# Mutating a nanobody against DHRS7

The target was the DHRS7 protein of *Branchiostoma lanceolatum*.

Target sequence, possibly a single domain: MPDLKEKVAIITGASSGIGRGTAVEFAQLGAHLALTGRNQEKLQATAKACVEAGTPQDKILLVTGDICDEQLQKNLVEQTVQKFGRVDVLVMTLS

Starting nanobody, numbered sequentially rather than by an antibody scheme: QVQLQESGGGLVQPGGSLRLSCAASGTDANLYIAGWYRQAPGKERELVASIFFSGRLIYAESVEGRFTISRDNVKNTLYLQMNSLKPEDTAMYYCRDFLSGSWGQGTQVTVSS

Structure prediction before any mutation:
Amino acid sequence: MPDLKEKVAIITGASSGIGRGTAVEFAQLGAHLALTGRNQEKLQATAKACVEAGTPQDKILLVTGDICDEQLQKNLVEQTVQKFGRVDVLVMTLS
Amino acid sequence: QVQLQESGGGLVQPGGSLRLSCAASGTDANLYIAGWYRQAPGKERELVASIFFSGRLIYAESVEGRFTISRDNVKNTLYLQMNSLKPEDTAMYYCRDFLSGSWGQGTQVTVSS
């Protein structure tokens, strides 16, 4: 059965709701994560839940900001590639 | 190469129901990690339901209790059962295979009296 080990997923809207739930499920499947959302404290809470689900802290990238901002979009992709070397999955949720 | 085809959209009155289908075909088409998105005019696509290999189902708050995502592994088809439809559910609905990143062409759902 497939898992997400060695896969790098960008998940937008990850601060709460379906985005947070999706991030935790990806973490349980072994994914490395780049998470973005507008609320830093809630985003950090999602990261903690992902660590508890099985993804090491050093395999989680957080980028706080508004995904509609072109500069944030560029920073997110650049930092994800810099940290993980690839992007395999993009899950967009309402920001 | 994964190919996705949505169907089942249409015009329905508020309170009605529709069942959307997404047939997956091509090499490596399995829908093990997949979801339904919707896009209303002038808005960004939003993820409304997802299904994982484990069978875990995750819903947006706006549709929880009304929509049900499911998968038929034999037919390689993803479903979205939409009940108690509201005018704000009007959108183009897309399925997506998260592993391949493929999208379907979409099926329109219109909820109006």
């Amino acid at each position: 059965m497939p898992d997400l080990k060695e896969k790098v997923a960008i998940i937008t809207g990850a601060s709460s709701g379906i985005g947070r739930g999706t991030a935790v499920e990806f973490a349980q499947l072994g994914a490395h994560l780049a998470l973005t959302g507008r609320n830093q404290e809630k985003l950090q809470a999602t990261a903690k839940a992902c660590v508890e689900a099985g993804t090491p802290q050093d395999k989680i990238l957080l980028v706080t900001g508004d995904i509609c901002d072109e500069q944030l979009q560029k920073n997110l992709v650049e930092q994800t590639v810099q940290k993980f070397g690839r992007v395999d999955v993009l899950v967009m949720t309402l920001s | 190469q994964v190919q996705l085809q949505e169907s089942g959209g249409g015009l329905v009155q508020p309170g009605g129901s529709l069942r959307l289908s997404c047939a997956a075909s091509g090499t490596d088409a399995n829908l093990y990690i997949a979801g339904w998105y919707r896009q209303a005019p002038g808005k960004e696509r939003e993820l409304v339901a997802s299904i994982f290999f484990s069978g875990r189902l995750i819903y947006a708050e706006s549709v929880e209790g009304r929509f049900t995502i499911s998968r038929d592994n034999v037919k390689n088809t993803l479903y979205l059962q939409m009940n108690s439809l509201k005018p704000e559910d009007t959108a183009m609905y897309y399925c997506r295979d998260f592993l391949s990143g493929s999208w379907g062409q979409g099926t329109q759902v219109t909820v109006s009296s």

All structures and binding effects described here came from prediction, not measurement.

## Step 1. Ile58Glu

Swapping in Ile58Glu, in the nanobody's CDR2, was predicted to give a weaker binder. A carboxylate replaced a branched hydrocarbon, but neither version had a reliable placement on the target, so contacts could not explain the loss. The starting design remained the incumbent, the best so far.

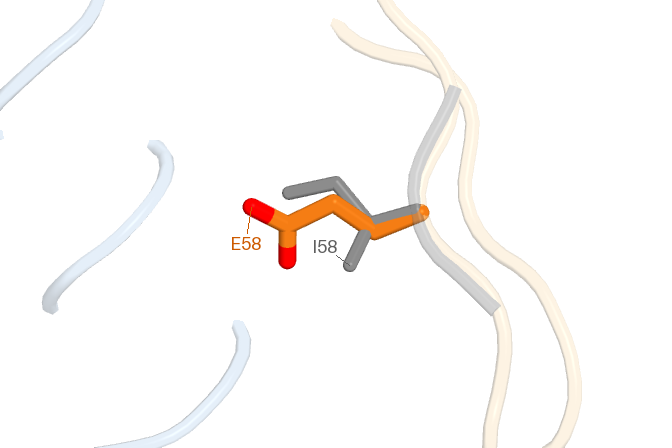
Ile58Glu is shown with the old binder overlaid on the new pose, the old side chain gray and the new orange, and no target residue (otherwise blue) near enough to draw. In every panel, a dashed line is a polar contact in that particular model; the description keeps to bonds found in a majority of the models.

## Step 2. Phe52Val

For Phe52Val, also in CDR2, the predicted outcome was a loss of affinity. Valine offered less apolar surface than the ring, although no trustworthy complex showed what either touched. Phe52 stayed.

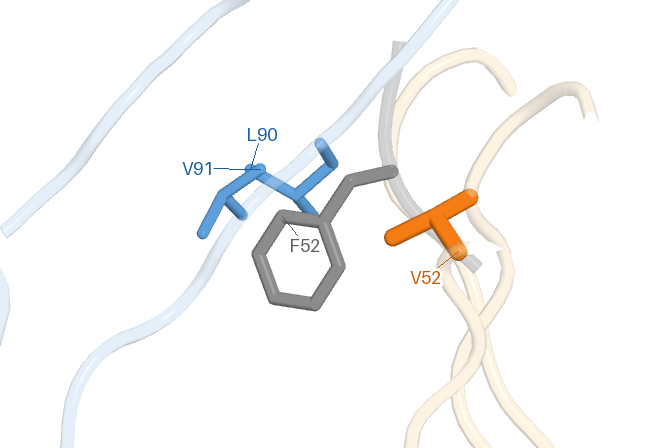
Phe52Val appears with target Leu90 and Val91, the old binder overlaid on the new pose.

## Step 3. Ile58Lys

The computed verdict on Ile58Lys was reduced binding. Placement remained uncertain, but with both charges now disfavored, binder position 58 seemed to prefer an uncharged residue. The incumbent stood.

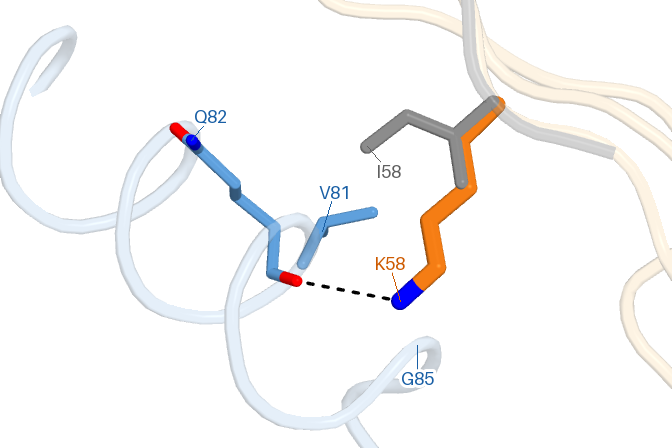
Ile58Lys appears with target Val81, Gln82 and Gly85, the old binder overlaid on the new pose.

## Step 4. Phe52Tyr

Phe52Tyr weakened predicted binding and was discarded. The mutation only added a hydroxyl, suggesting that aromatic character alone was insufficient, though there were no dependable contacts to examine.

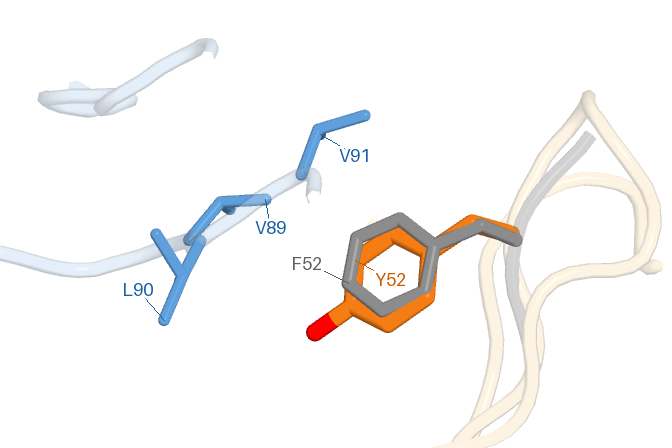
Phe52Tyr appears with target Val89, Leu90 and Val91, the old binder overlaid on the new pose.

## Step 5. Ile33Pro

Introducing Ile33Pro into CDR1 was expected to leave the nanobody a weaker binder. Proline restricts the backbone and removes an amide hydrogen, which may have disturbed the loop. Neither version docked convincingly, and Ile33 stayed.

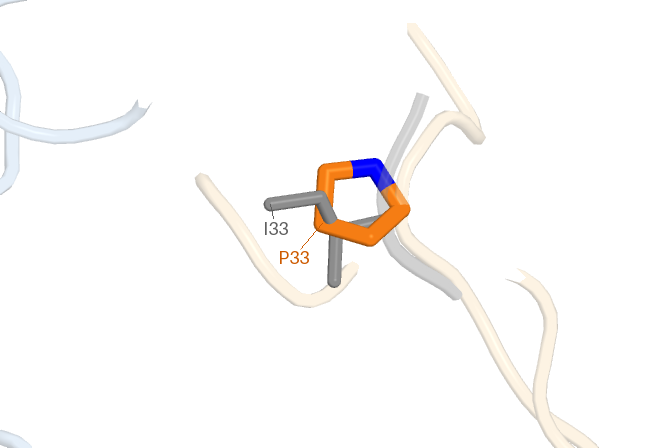
Ile33Pro is shown with the old binder overlaid on the new pose and no target residue within drawing range.

## Step 6. Tyr32Asn

For Tyr32Asn in CDR1, the prediction was a gain of affinity. The nanobody now took up a credible position on the target, yet its Asn32 made no consistent contact there. The benefit of the smaller polar residue was presumably indirect, perhaps through loop shape or removal of an obstructing ring. This variant became the incumbent.

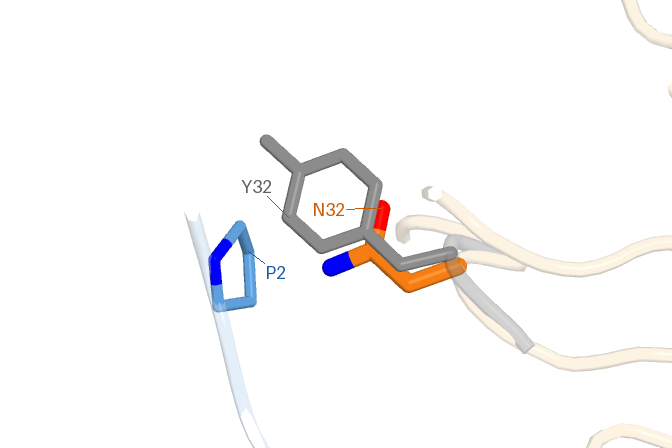
Tyr32Asn is shown with target Pro2.

## Step 7. Phe53Met, Ile58Val and Tyr59Leu

The modelled verdict on Phe53Met, Ile58Val and Tyr59Leu, all in CDR2, was improved binding. Binder Met53 kept the ring's contacts with target Pro2, Asp3 and Leu29 and also reached Leu4. Binder Val58 lay against target Ile18 and Gly21, as isoleucine had, while Leu59, like tyrosine, only grazed that Ile18.

A hydrogen bond from binder Ser54 to target Glu25 was lost. The flexible methionine may have compensated, but this step could not apportion credit. All three mutations were carried forward.

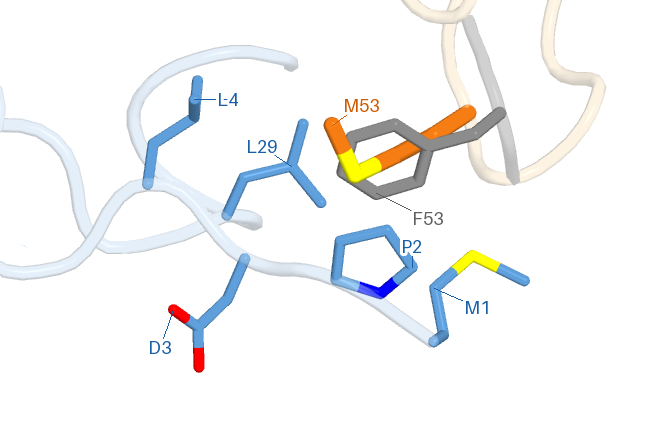
Phe53Met is shown among target Met1, Pro2, Asp3, Leu4 and Leu29.

## Step 8. Phe52Ser, Met53Phe and Leu99Arg

Together, Phe52Ser, Met53Phe and Leu99Arg greatly weakened predicted binding, leaving no reliable complex. In the incumbent, Phe52 had rested against target Thr22, Glu25, Phe26 and Leu29, beside the patch covered by binder Met53. Leu99 of CDR3 had brushed target Leu4, Asp88 and Val89. Trading apolar surface for polar groups plausibly hurt, and the set was rejected.

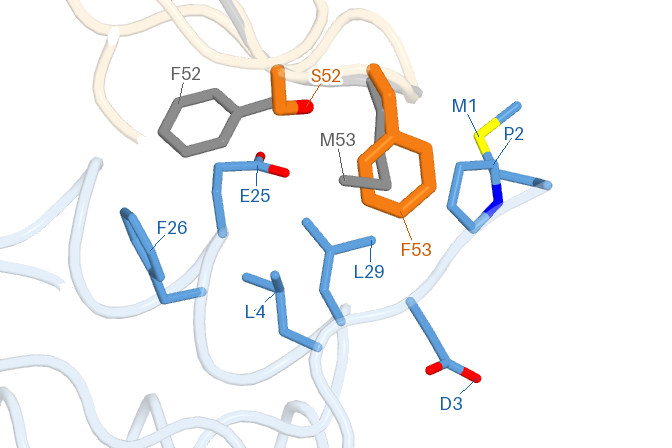
Met53Phe and Phe52Ser are overlaid on the earlier pose near target Pro2, Leu4, Glu25, Phe26 and Leu29.

## Step 9. Ile33Phe, Met53Phe and Val58Lys

Swapping in Ile33Phe, Met53Phe and Val58Lys produced a far weaker predicted binder with no settled placement. Binder Ile33 had touched target Leu4 and Phe26, so rings at binder positions 33 and 53 might have crowded around that leucine. Lysine would also have brought charge toward target Ile18. These causes were inseparable, and the incumbent stood.

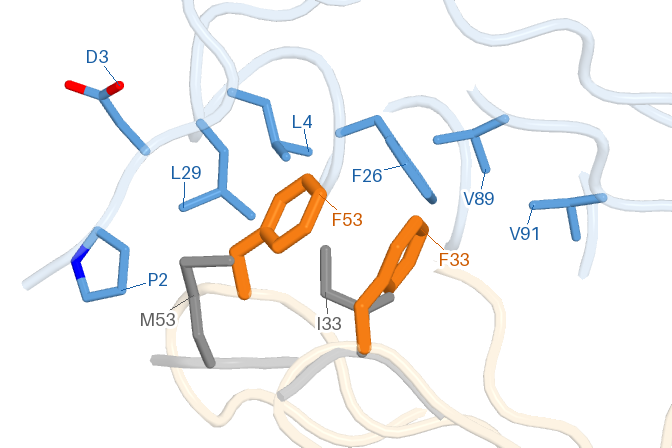
Met53Phe and Ile33Phe are overlaid on the earlier pose near target Pro2, Leu4, Phe26, Leu29 and Val91.

## Step 10. Ser50Arg, Arg56Gln and Val58Ile

For the CDR2 mutations Ser50Arg, Arg56Gln and Val58Ile, the predicted outcome was a large loss of affinity. Docking became uncertain. Binder Arg56 had formed a salt bridge with target Glu25, which neutral glutamine could not reproduce, and Ser50 had skimmed target Ile18 and Thr22, where arginine might not fit. Binder Ile58 had been accommodated earlier and seemed the least likely cause. None was kept.

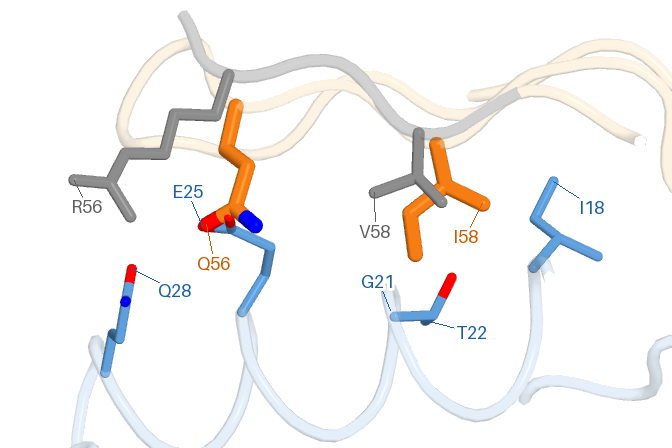
Arg56Gln and Val58Ile are overlaid on the earlier pose near target Ile18, Gly21, Thr22, Glu25 and Gln28.

## Step 11. Ile33Val

The computed verdict on Ile33Val was greatly improved binding. Valine met target Leu4 and Phe26 just as isoleucine had, so the contacts did not explain the gain. Removing one methylene may have eased a tight fit while preserving the β-branched shape that proline and phenylalanine lacked. The variant became the incumbent.

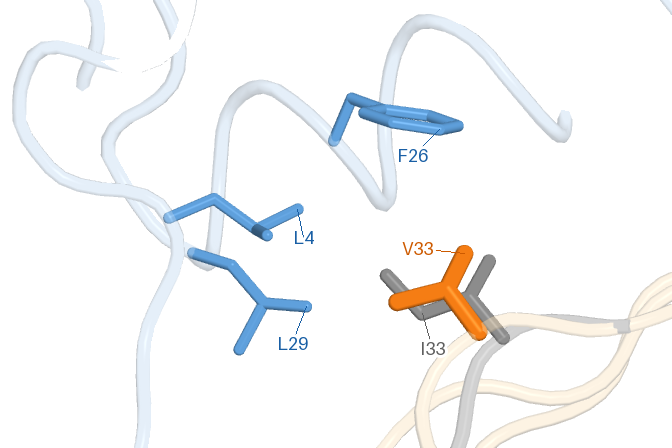
Ile33Val is shown with target Leu4, Phe26 and Leu29.

## Step 12. Met53Phe, Val58Lys and Phe98Arg

Combining Met53Phe, Val58Lys and Phe98Arg sharply weakened modelled binding, and no credible complex remained. Phe98 of CDR3 had leaned on target Val91, and binder Val58 on target Ile18 and Gly21. Charges probably suited these apolar patches poorly, although replacing binder Met53 beside target Leu4 could also have contributed. The incumbent was retained.

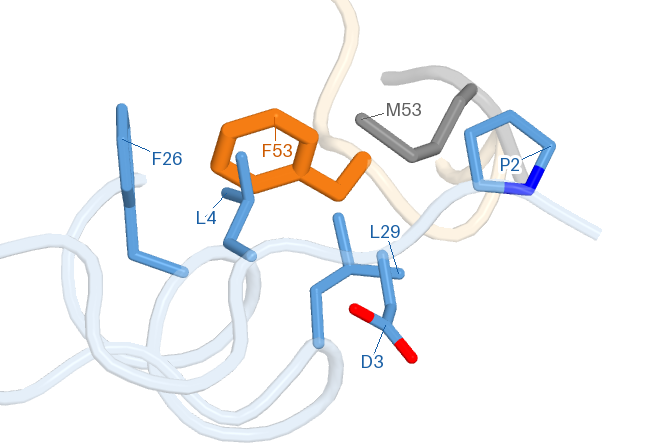
Met53Phe is overlaid on the earlier pose near target Pro2, Asp3, Leu4, Phe26 and Leu29.

## Step 13. Phe52Arg, Leu59Glu and Leu99Lys

Introducing Phe52Arg, Leu59Glu and Leu99Lys was predicted to make a much weaker binder. Three apolar residues became charged, and the nanobody could no longer be placed reliably. Its two leucines had made only glancing contacts, so suspicion fell, without proof, on losing the ring against the target helix around Phe26. The set was dropped.

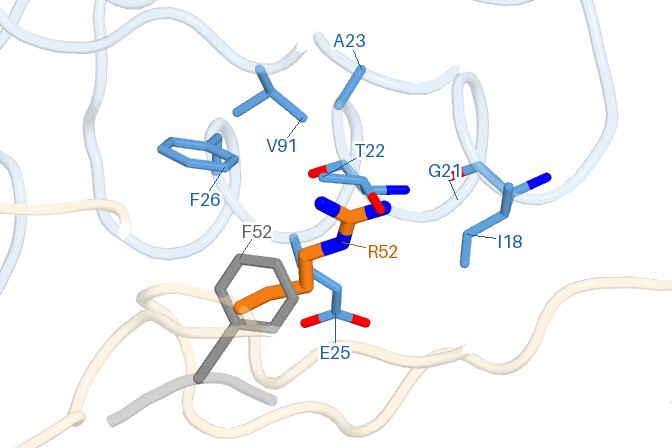
Phe52Arg is overlaid on the earlier pose near target Ile18, Thr22, Glu25, Phe26 and Val91.

## Step 14. Phe52Thr

For Phe52Thr alone, the prediction was a large loss of affinity, with no dependable binding geometry. Small, polar threonine presumably could not span target Thr22, Glu25, Phe26 and Leu29. Every replacement tried here had been smaller, more polar or both, pointing to a need for a large, wholly apolar side chain. Binder Phe52 stayed.

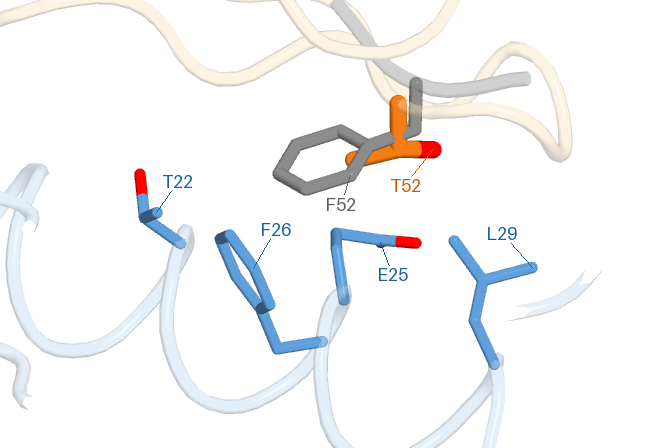
Phe52Thr is overlaid on the earlier pose near target Thr22, Glu25, Phe26 and Leu29.

## Step 15. Leu59Arg, Phe98Val and Leu99Val

The modelled verdict on Leu59Arg, Phe98Val and Leu99Val was severely reduced binding, again without a convincing complex. Shortening both CDR3 residues may have withdrawn apolar surface from the target strand bearing Val89 and Val91, while arginine would have put charge near target Ile18. No single cause was isolated, and the incumbent stood.

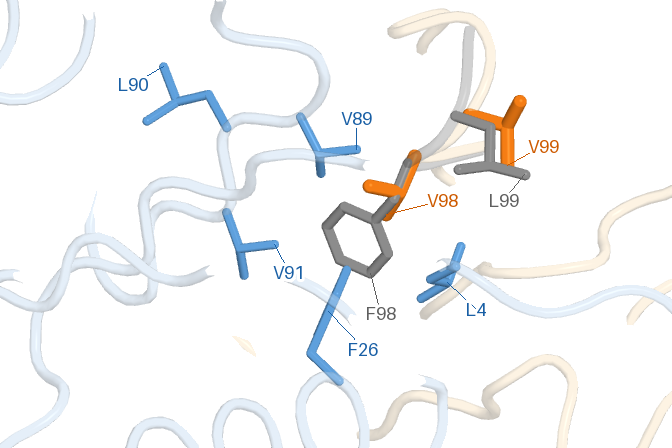
Phe98Val and Leu99Val are overlaid on the earlier pose near target Leu4, Phe26, Val89, Leu90 and Val91.

## Step 16. Met53Phe

By itself, Met53Phe greatly weakened predicted binding. The complex persisted, and the ring touched the same target residues as methionine: Pro2, Asp3, Leu4 and Leu29. However, binder Val33 lost contact with target Leu4, suggesting that the rigid ring disturbed neighboring packing that the flexible thioether allowed. Met53 was kept.

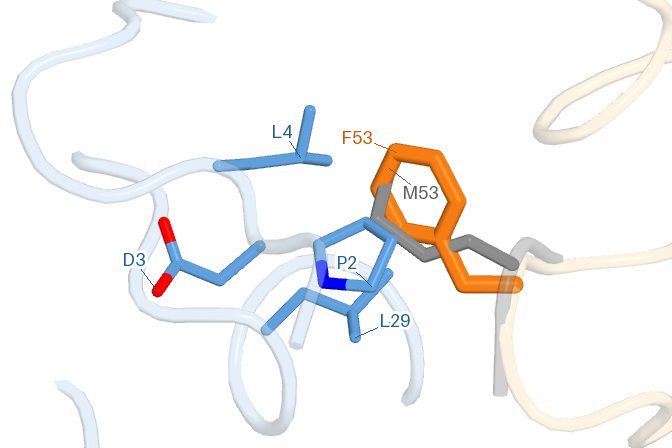
Met53Phe is shown with target Pro2, Asp3, Leu4 and Leu29.

## Step 17. Arg56Leu

Swapping in Arg56Leu was expected to leave a far weaker binder, and its placement became uncertain. Binder Arg56 had lain against target Glu25, paired with its charge and hydrogen-bonded to target Gln28. Leucine could supply neither polar interaction. As with glutamine earlier, the missing positive charge was a likely cause, and Arg56 stayed.

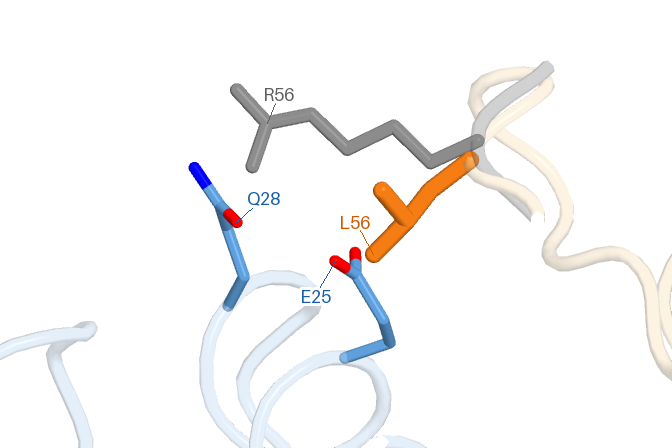
Arg56Leu is overlaid on the earlier pose near target Glu25 and Gln28.

## The resulting design

The best design was the incumbent from step 11, carrying Tyr32Asn, Ile33Val, Phe53Met, Ile58Val and Tyr59Leu. It was predicted to bind far better than the start, through a confidently modelled interface.

Final sequence: QVQLQESGGGLVQPGGSLRLSCAASGTDANLNVAGWYRQAPGKERELVASIFMSGRLVLAESVEGRFTISRDNVKNTLYLQMNSLKPEDTAMYYCRDFLSGSWGQGTQVTVSS

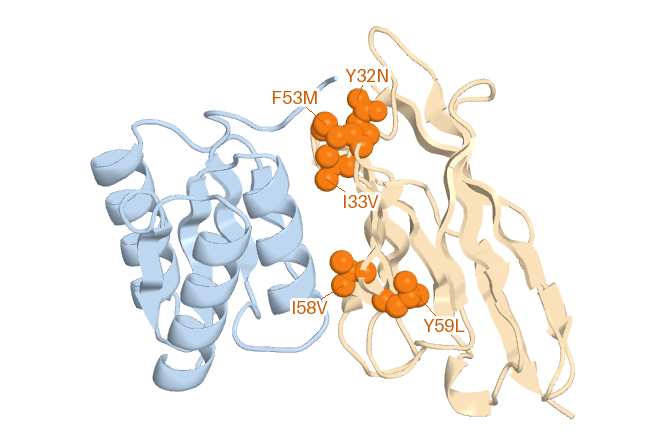
The whole complex is shown with the target pale blue, the binder pale orange and the mutated side chains as orange spheres.

## What this target wanted from a binder

The predictions favored closely fitted apolar side chains on the binder: Phe52 against the target helix, flexible Met53 against the target's N-terminal loop and Leu29, and compact Val33 against target Leu4 and Phe26. They also favored positively charged Arg56 opposite target Glu25, and asparagine over tyrosine at binder position 32. Single mutations supported each preference. The case for binder Phe98 on target Val91, and for valine in particular at binder position 58, rested on contacts and combined mutations.

Other modelled contacts were never tested individually. Binder Tyr37, Arg45, Leu47 and Arg96 hydrogen-bonded to the backbone of target Met92, Ser95, Thr93 and Leu90, respectively. Binder Ser50 hydrogen-bonded to target Thr22, and framework Leu47 and Ala60 covered target Ile18.

In the binder, the predictions argued against shrinking position 52 or making it polar, charging position 58, neutralizing position 56, and placing phenylalanine at 53 or either proline or added bulk at 33.